Designing a nanobody against a WYL domain protein

The target is a WYL domain-containing protein from Pirellulaceae, and the sequence used here may be a single domain of it.

Target sequence: MNRIKSSQQASSRSHAISRVRQQVSKAMRDPDRWVIRITYRDADGVVTDRRVSPTRWKNDYLFRALCTGRGDHRQFDIRRIESIKLDNAADVLMHEGVIKK

The site includes a largely nonpolar helical stretch running from A89 to G97, strands carrying S53 to R56, R64, L66 and H73, and a loop bearing P31, D32 and R33.

The binder is a nanobody, numbered sequentially along its chain, and it starts from this sequence: QVQLVESGGGLVQAGGSLRLSCAASGRTDGILAMGWFRQAQGKEREFVATITWSTGSTYYTNSVKGRFTISRDDATNTVYLQMNSLKPEDTAIYYCAALQRYPLSRSSERYLQIYWGQGTQVTVSS

The predicted pose of the binder on its target:
Amino acid sequence: MNRIKSSQQASSRSHAISRVRQQVSKAMRDPDRWVIRITYRDADGVVTDRRVSPTRWKNDYLFRALCTGRGDHRQFDIRRIESIKLDNAADVLMHEGVIKK
Amino acid sequence: QVQLVESGGGLVQAGGSLRLSCAASGRTDGILAMGWFRQAQGKEREFVATITWSTGSTYYTNSVKGRFTISRDDATNTVYLQMNSLKPEDTAIYYCAALQRYPLSRSSERYLQIYWGQGTQVTVSS
């Protein structure tokens, strides 16, 4: 890997992480309106598509969120989020209401 | 828990109209969205319409756009589905649903769950 390419990737990743942090915080501040939809790569490398309601930060990178369905709280690392979108509660009901429990 | 009671179903001729109502009672704090789903005989339950409680933002399945309107009344915790230009393929049991968030037991953590009404039959004759 070239030094220049590695530096540009590090800067781009830092901006992406900052944007993810802003979106998580926005949903955390207005949880009656917003849920986040994320693609998330876990420690085993498995990518999942999830809707979660962020509740609190643990540190600069880790937050806890309520997962839809079972009501489980889980910890997420913003560095492992590959995409993020704010969804409103009606969108959550639309998608989750057709999934078998 | 929240309790959801649907009303307004029945038999109507094609081209006619019906208005469904769903009143939420019991524990109604923390309702984030309400909506309507339907299940025709021999088919899986499908989405019809949802509304975000705080903002009024709505979603509709494509087959009902322009014909059905979801609305809410905050004062009575009631959601409505106005159904116009009804077709035989709209025949189904219509279920009210609510997405609710509230604190679990003694922790500051929250619970996020969908609750369902008993359903109301809509039959559209040709």

All structures and all verdicts on binding here come from computation, not measurement. Each trial alters the current lead, which at first is the starting design.

The first trial changes M to W at position 34 in CDR1 and T to M at position 55 in CDR2. The old residues only graze the target's L93 and R33, respectively. How does this variant's predicted binding compare with the current lead's? It is weaker. The methionine packs on R33, but the tryptophan still only grazes L93, and the binder's T50 and R101 each lose a contact. Added bulk may disturb neighboring residues, though neither change is tested alone.

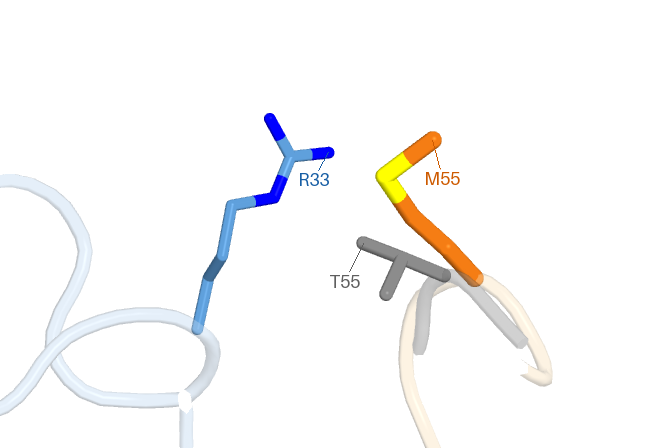
T to M at binder position 55 beside target R33, with the old side chain gray, the new one orange and target residues blue. In every panel, a dashed line is a polar contact in that particular model; the text counts only contacts that most of the models share.

In CDR3, R101 forms a salt bridge with the target's D32, packs on P31 and hydrogen-bonds to its backbone, while Y111 rests on the target's G71. Consider R to Y at position 101 with Y to V at position 111. Does the pair raise, lower or preserve predicted binding? It lowers it greatly, and no reliable pose emerges. Losing the charge pair is a plausible cause, but the valine may contribute.

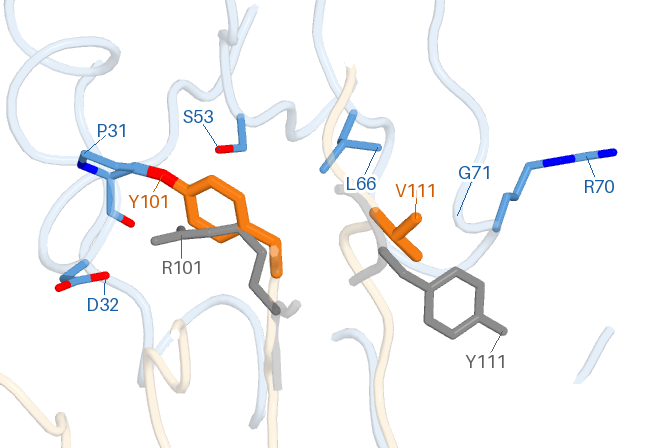
R to Y at position 101 and Y to V at position 111, near target P31, D32 and G71.

Does R to L at position 101 alone, replacing the arginine that holds the target's P31 and D32, give tighter modelled binding? No, it is weaker, and the binder cannot be placed with confidence. Leucine's side chain forms neither salt bridges nor hydrogen bonds, which this design appears to rely on here.

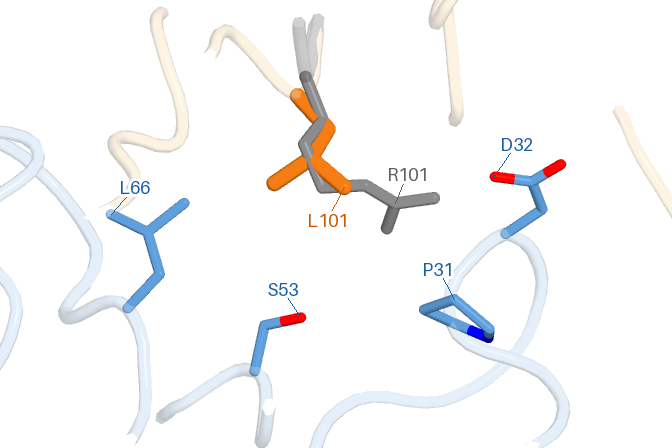
R to L at position 101, overlaid on the earlier pose near target P31 and D32.

True or false: R to E at position 101 with Y to Q at position 111, replacing the residues on the target's P31, D32 and G71, strengthens predicted binding. False; it weakens, and the pose is uncertain. Glutamate would put a negative charge beside D32, a likely repulsion, although the glutamine's share is unknown.

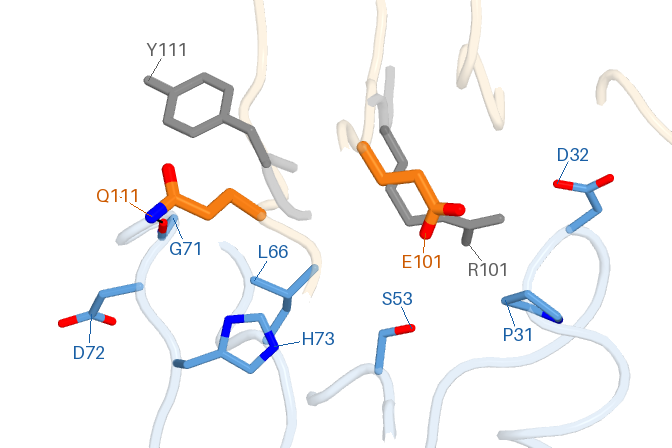
R to E at position 101 and Y to Q at position 111, near target P31, D32 and G71.

R to K at position 101 keeps a positive charge opposite the target's D32. Does it make the binder stick better in the model? No, predicted binding is worse. Lysine only brushes P31 and D32. Charge alone evidently falls short, perhaps because lysine lacks arginine's reach and broad hydrogen-bonding tip.

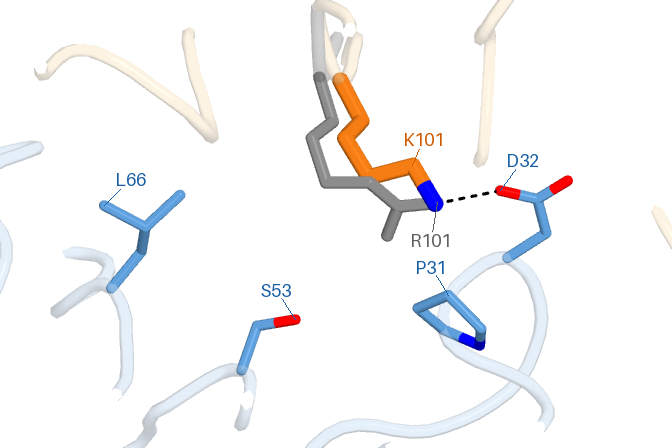
R to K at position 101, near target P31 and D32.

The binder's L112, in CDR3, packs against the target's L66 and T68. Is L to V at position 112 expected to increase affinity? No, a large decrease is expected, and no dependable pose is found. Valine is also nonpolar but is shorter, so it probably cannot reach this patch.

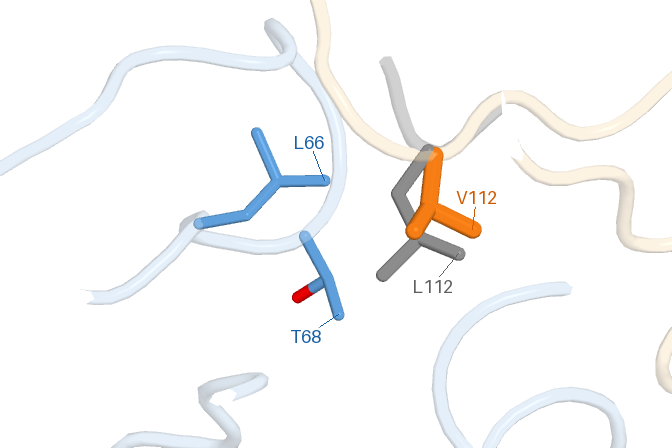
L to V at position 112, overlaid on the earlier pose near target L66 and T68.

In CDR2, T52 hydrogen-bonds to the backbone of the target's A90, while P103 in CDR3 has no steady contact. How does a variant with T to N at position 52 and P to R at position 103 compare with the current lead? It is predicted to bind more tightly, and both changes are carried forward. The asparagine only skims A90, the arginine finds no lasting partner, and the binder's A33 and Y59 lose contacts, so the contacts do not explain the gain.

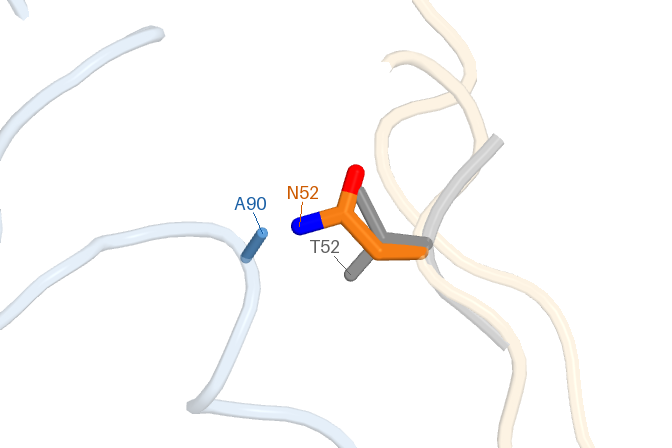
T to N at position 52 beside target A90, with the old binder overlaid on the new pose.

In this lead, L112 only lightly touches the target's S53, L66 and T68. Consider L to F at position 112. Does it raise, lower or preserve computed binding? It raises it, and the variant becomes the current lead. The ring packs on all of those residues and reaches V35 and V92, while the binder's L99 gains packing on L93. Phenylalanine seems to fill a mostly nonpolar hollow between strands and helix that smaller side chains leave partly empty.

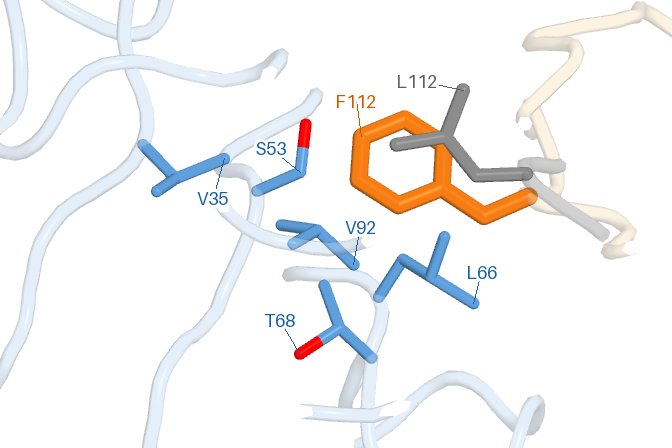
L to F at position 112, among target V35, S53, L66, T68 and V92.

N52 now packs on the target's A90, and R101 still engages P31 and D32. Does N to T at position 52 with R to F at position 101 give tighter predicted binding? No, it is weaker. The threonine touches N88 and A90, but F101 lies on S53 and L66, away from the target's loop, and F112 loses V35 and V92. The new ring may compete with F112 for space, though the change at 52 could also matter.

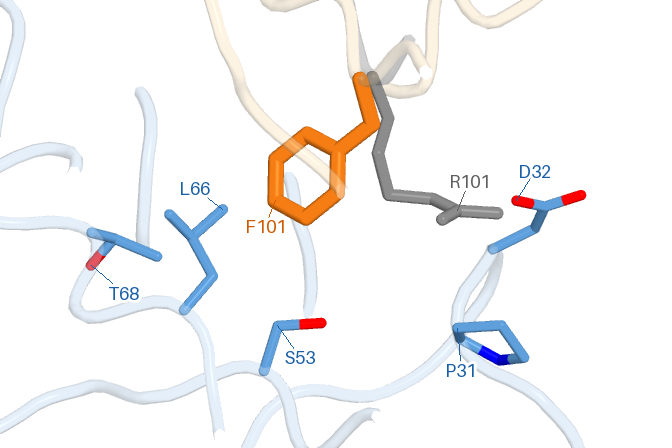
R to F at position 101, near target P31, D32, S53 and L66.

S105 in CDR3 makes no lasting contact with the target. True or false: S to G at position 105 strengthens predicted binding. False; it is essentially unchanged, and the lead keeps serine. Glycine makes no contact either, so this side chain probably matters little.

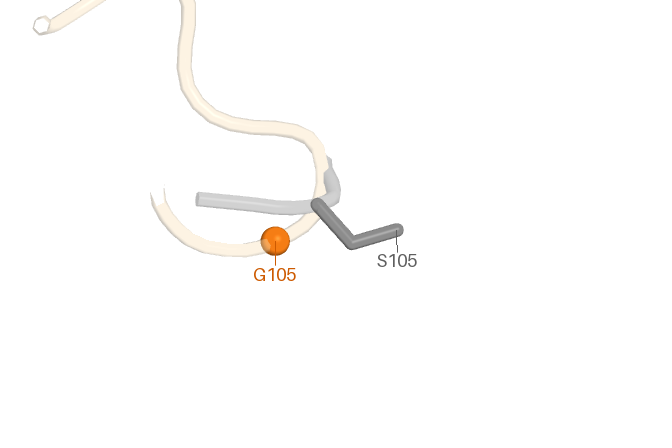
S to G at position 105, with no target residue close enough to draw.

In CDR3, L99 lies on the target's A90, V92 and L93, and F112 occupies the hollow by L66. Do L to I at position 99 and F to Q at position 112 make the binder stick better in the model? No, predicted binding is far worse, with no trustworthy pose. Polar glutamine is a poor match for the hollow and is the likelier cause, but isoleucine's different branching may also fit the helix badly.

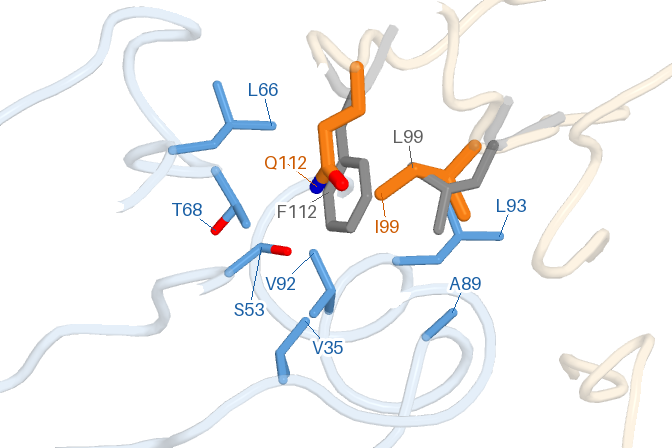
L to I at position 99 and F to Q at position 112, near target V35, L66, T68, V92 and L93.

R101 contacts the target's P31 and D32, while E109 in CDR3 pairs with R64 and packs on H73. Is R to L at position 101 with E to D at position 109 expected to increase affinity? Yes, an increase is expected, and both changes enter the lead. The leucine packs on P31 and D32, and the aspartate keeps the R64 and H73 contacts while adding a salt bridge to R56. The same leucine hurt the starting design, so the extra bridge or the changes adopted since may have made the arginine dispensable.

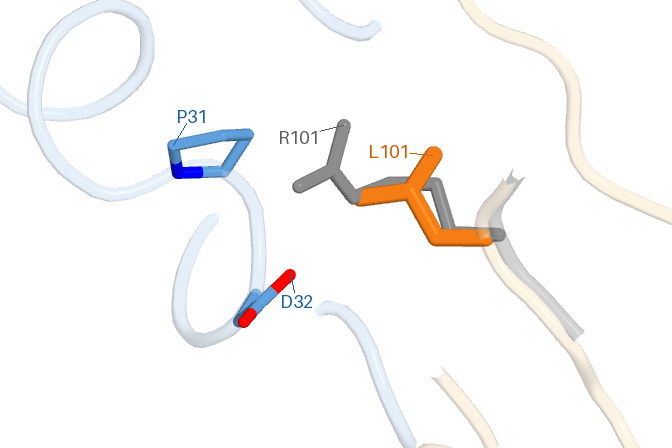
R to L at position 101, beside target P31 and D32.

T50 in CDR2 packs on the target's L93, and Y111 now lies on H73. How does a variant with T to G at position 50 and Y to K at position 111 compare with the current lead? Its predicted binding is about the same, and neither change is kept. Glycine loses L93, lysine merely brushes L66, and the binder's Y59 leaves M94. These contacts appear to be secondary.

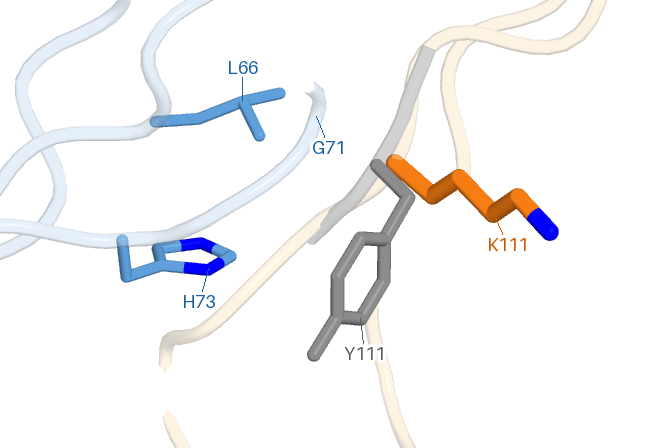
Y to K at position 111, near target L66, G71 and H73.

L32 in CDR1 packs on the target's D32. Consider L to I at position 32 with Y to E at position 111, which removes the ring resting on H73. Does the pair raise, lower or preserve modelled binding? It preserves it, and the lead stands. Isoleucine adds contact with A89, while glutamate only skims L66 and G71. Either both changes matter little, or a gain and a loss cancel.

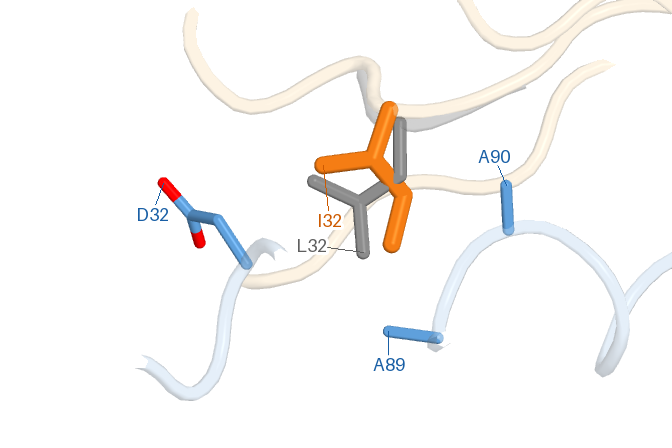
L to I at position 32, near target D32, A89 and A90.

Y111 lies on the target's H73, and F112 on V35, L66, T68 and V92. Does Y to E at position 111 with F to L at position 112 give tighter predicted binding? No, it is much weaker, and no pose is convincing. Since the same glutamate was tolerated in the previous trial, the smaller side chain at 112 is the probable cause.

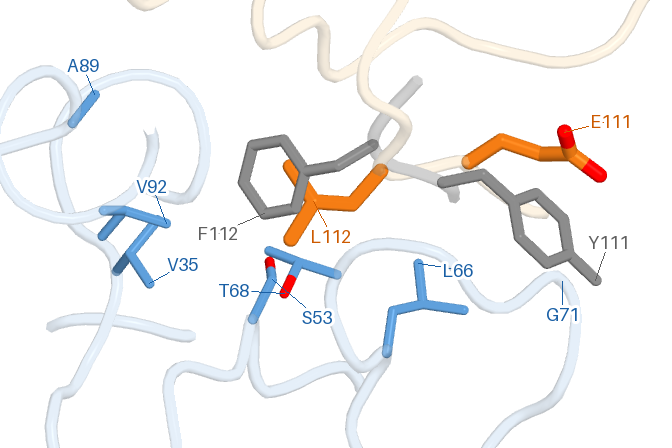
Y to E at position 111 and F to L at position 112, near target V35, L66, T68, G71 and V92.

G35 in CDR1 barely meets the target's L93. R110 in CDR3 packs on the target's P31 and T55, hydrogen-bonds to the backbone of P54, and bonds to H73 through its own backbone. True or false: G to A at position 35 with R to S at position 110 strengthens predicted binding. False; it weakens sharply. Alanine packs on L93, but the binder's F37 loses that contact, and serine only grazes T55, L66 and H73. Losing arginine's network probably accounts for much of the drop, though crowding by alanine may add to it.

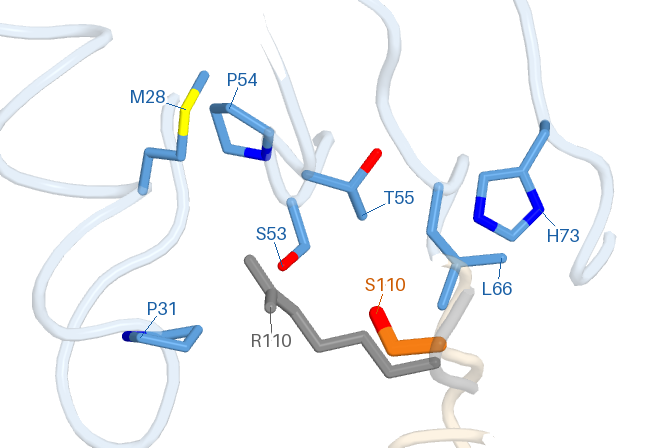
R to S at position 110, near target P31, P54, T55 and H73.

The binder's N52 sits against the target's A90. Does N to L at position 52 make the binder stick better in the model? No, predicted binding is worse, even though leucine touches N88, A89 and A90. The binder's L99 loses A90 and R110 loses its backbone bond to H73, which suggests that the local gain comes at the expense of CDR3's fit.

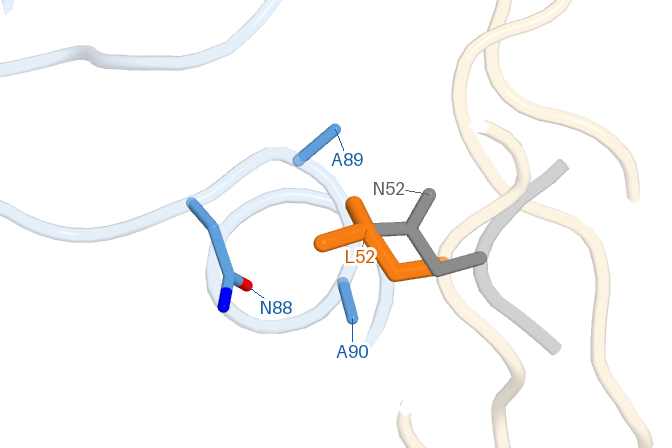
N to L at position 52, beside target N88, A89 and A90.

The binder's L32 packs on the target's D32, and the binder's T55 has no steady contact. Is L to I at position 32 with T to D at position 55 expected to increase affinity? Yes, an increase is expected, and the pair is carried forward. Isoleucine again adds A89, while aspartate has no lasting partner. Its charge may suit this arginine-rich target from a distance, but neither change is isolated.

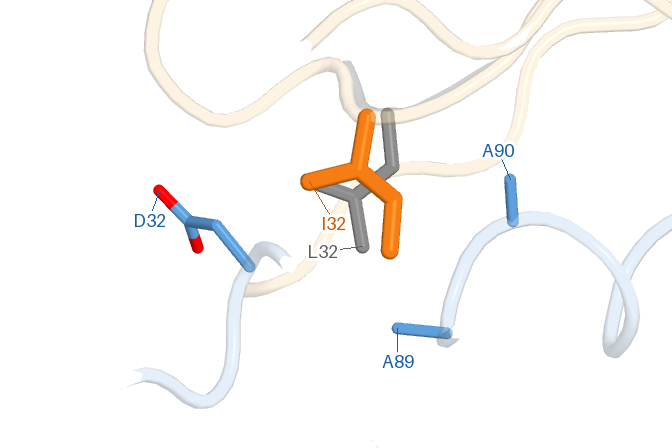
L to I at position 32, near target D32, A89 and A90.

R110 now hydrogen-bonds to the backbone of the target's M28, P54 and T55, packs on P31 and T55, and keeps its backbone bond to H73. How does a variant with R to E at position 110 compare with the current lead? It is predicted to bind far more weakly, and the pose shifts. Glutamate packs on L66 and H73 and hydrogen-bonds to H73, but the bonds to M28, P54 and T55 are gone. A carboxylate cannot donate hydrogen bonds to backbone carbonyls as arginine does, which likely explains the loss.

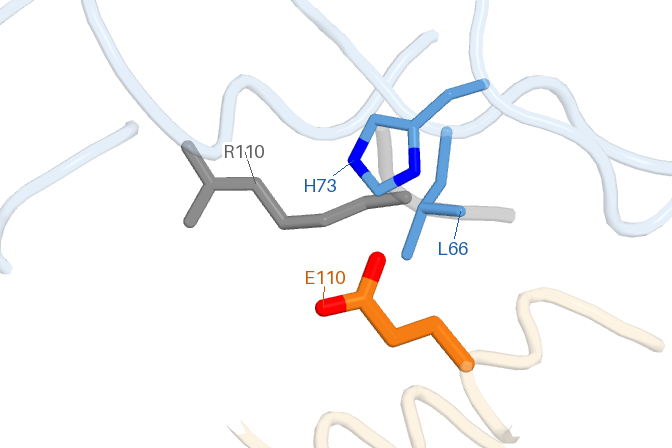
R to E at position 110 near target L66 and H73, with the old binder overlaid on the new pose.

The best design overall carries I32, N52, D55, L101, R103, D109 and F112. It has a confidently modelled interface and is predicted to bind far better than the starting design.

Final sequence: QVQLVESGGGLVQAGGSLRLSCAASGRTDGIIAMGWFRQAQGKEREFVATINWSDGSTYYTNSVKGRFTISRDDATNTVYLQMNSLKPEDTAIYYCAALQLYRLSRSSDRYFQIYWGQGTQVTVSS

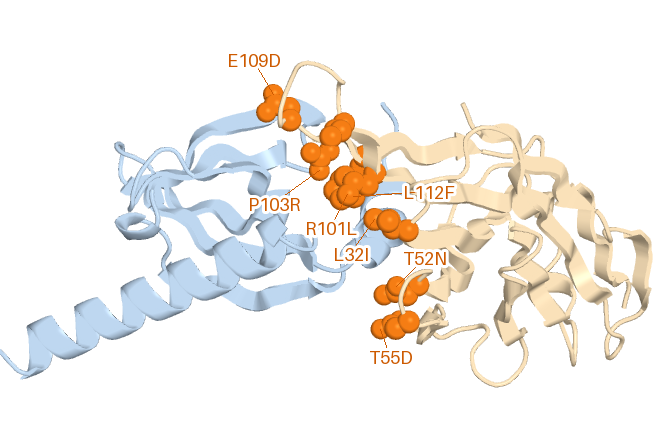
The final complex, with the target pale blue, the binder pale orange and side chains that differ from the start as orange spheres.

The predictions favor a binder anchored through CDR3. They call for a large aromatic side chain at position 112, filling the hollow lined by the target's V35, S53, L66, T68 and V92, and for arginine at 110, bonding to the target's backbone around P54. They also favor an acidic residue at 109 facing R56 and R64, with aspartate reaching both. Position 101 depends on context: arginine suits the starting design, while leucine serves alongside D109 and F112.

The binder's I32, A33, F37, F47, L99, I114 and W116 provide nonpolar cover for the target's helical stretch, although most are never varied. Positions 50, 105 and 111 appear more forgiving in the later leads. The predictions argue against smaller or polar residues at 112, loss of arginine at 110, acidic or aromatic residues at 101, and leucine at 52, where extra contact does not bring better computed binding.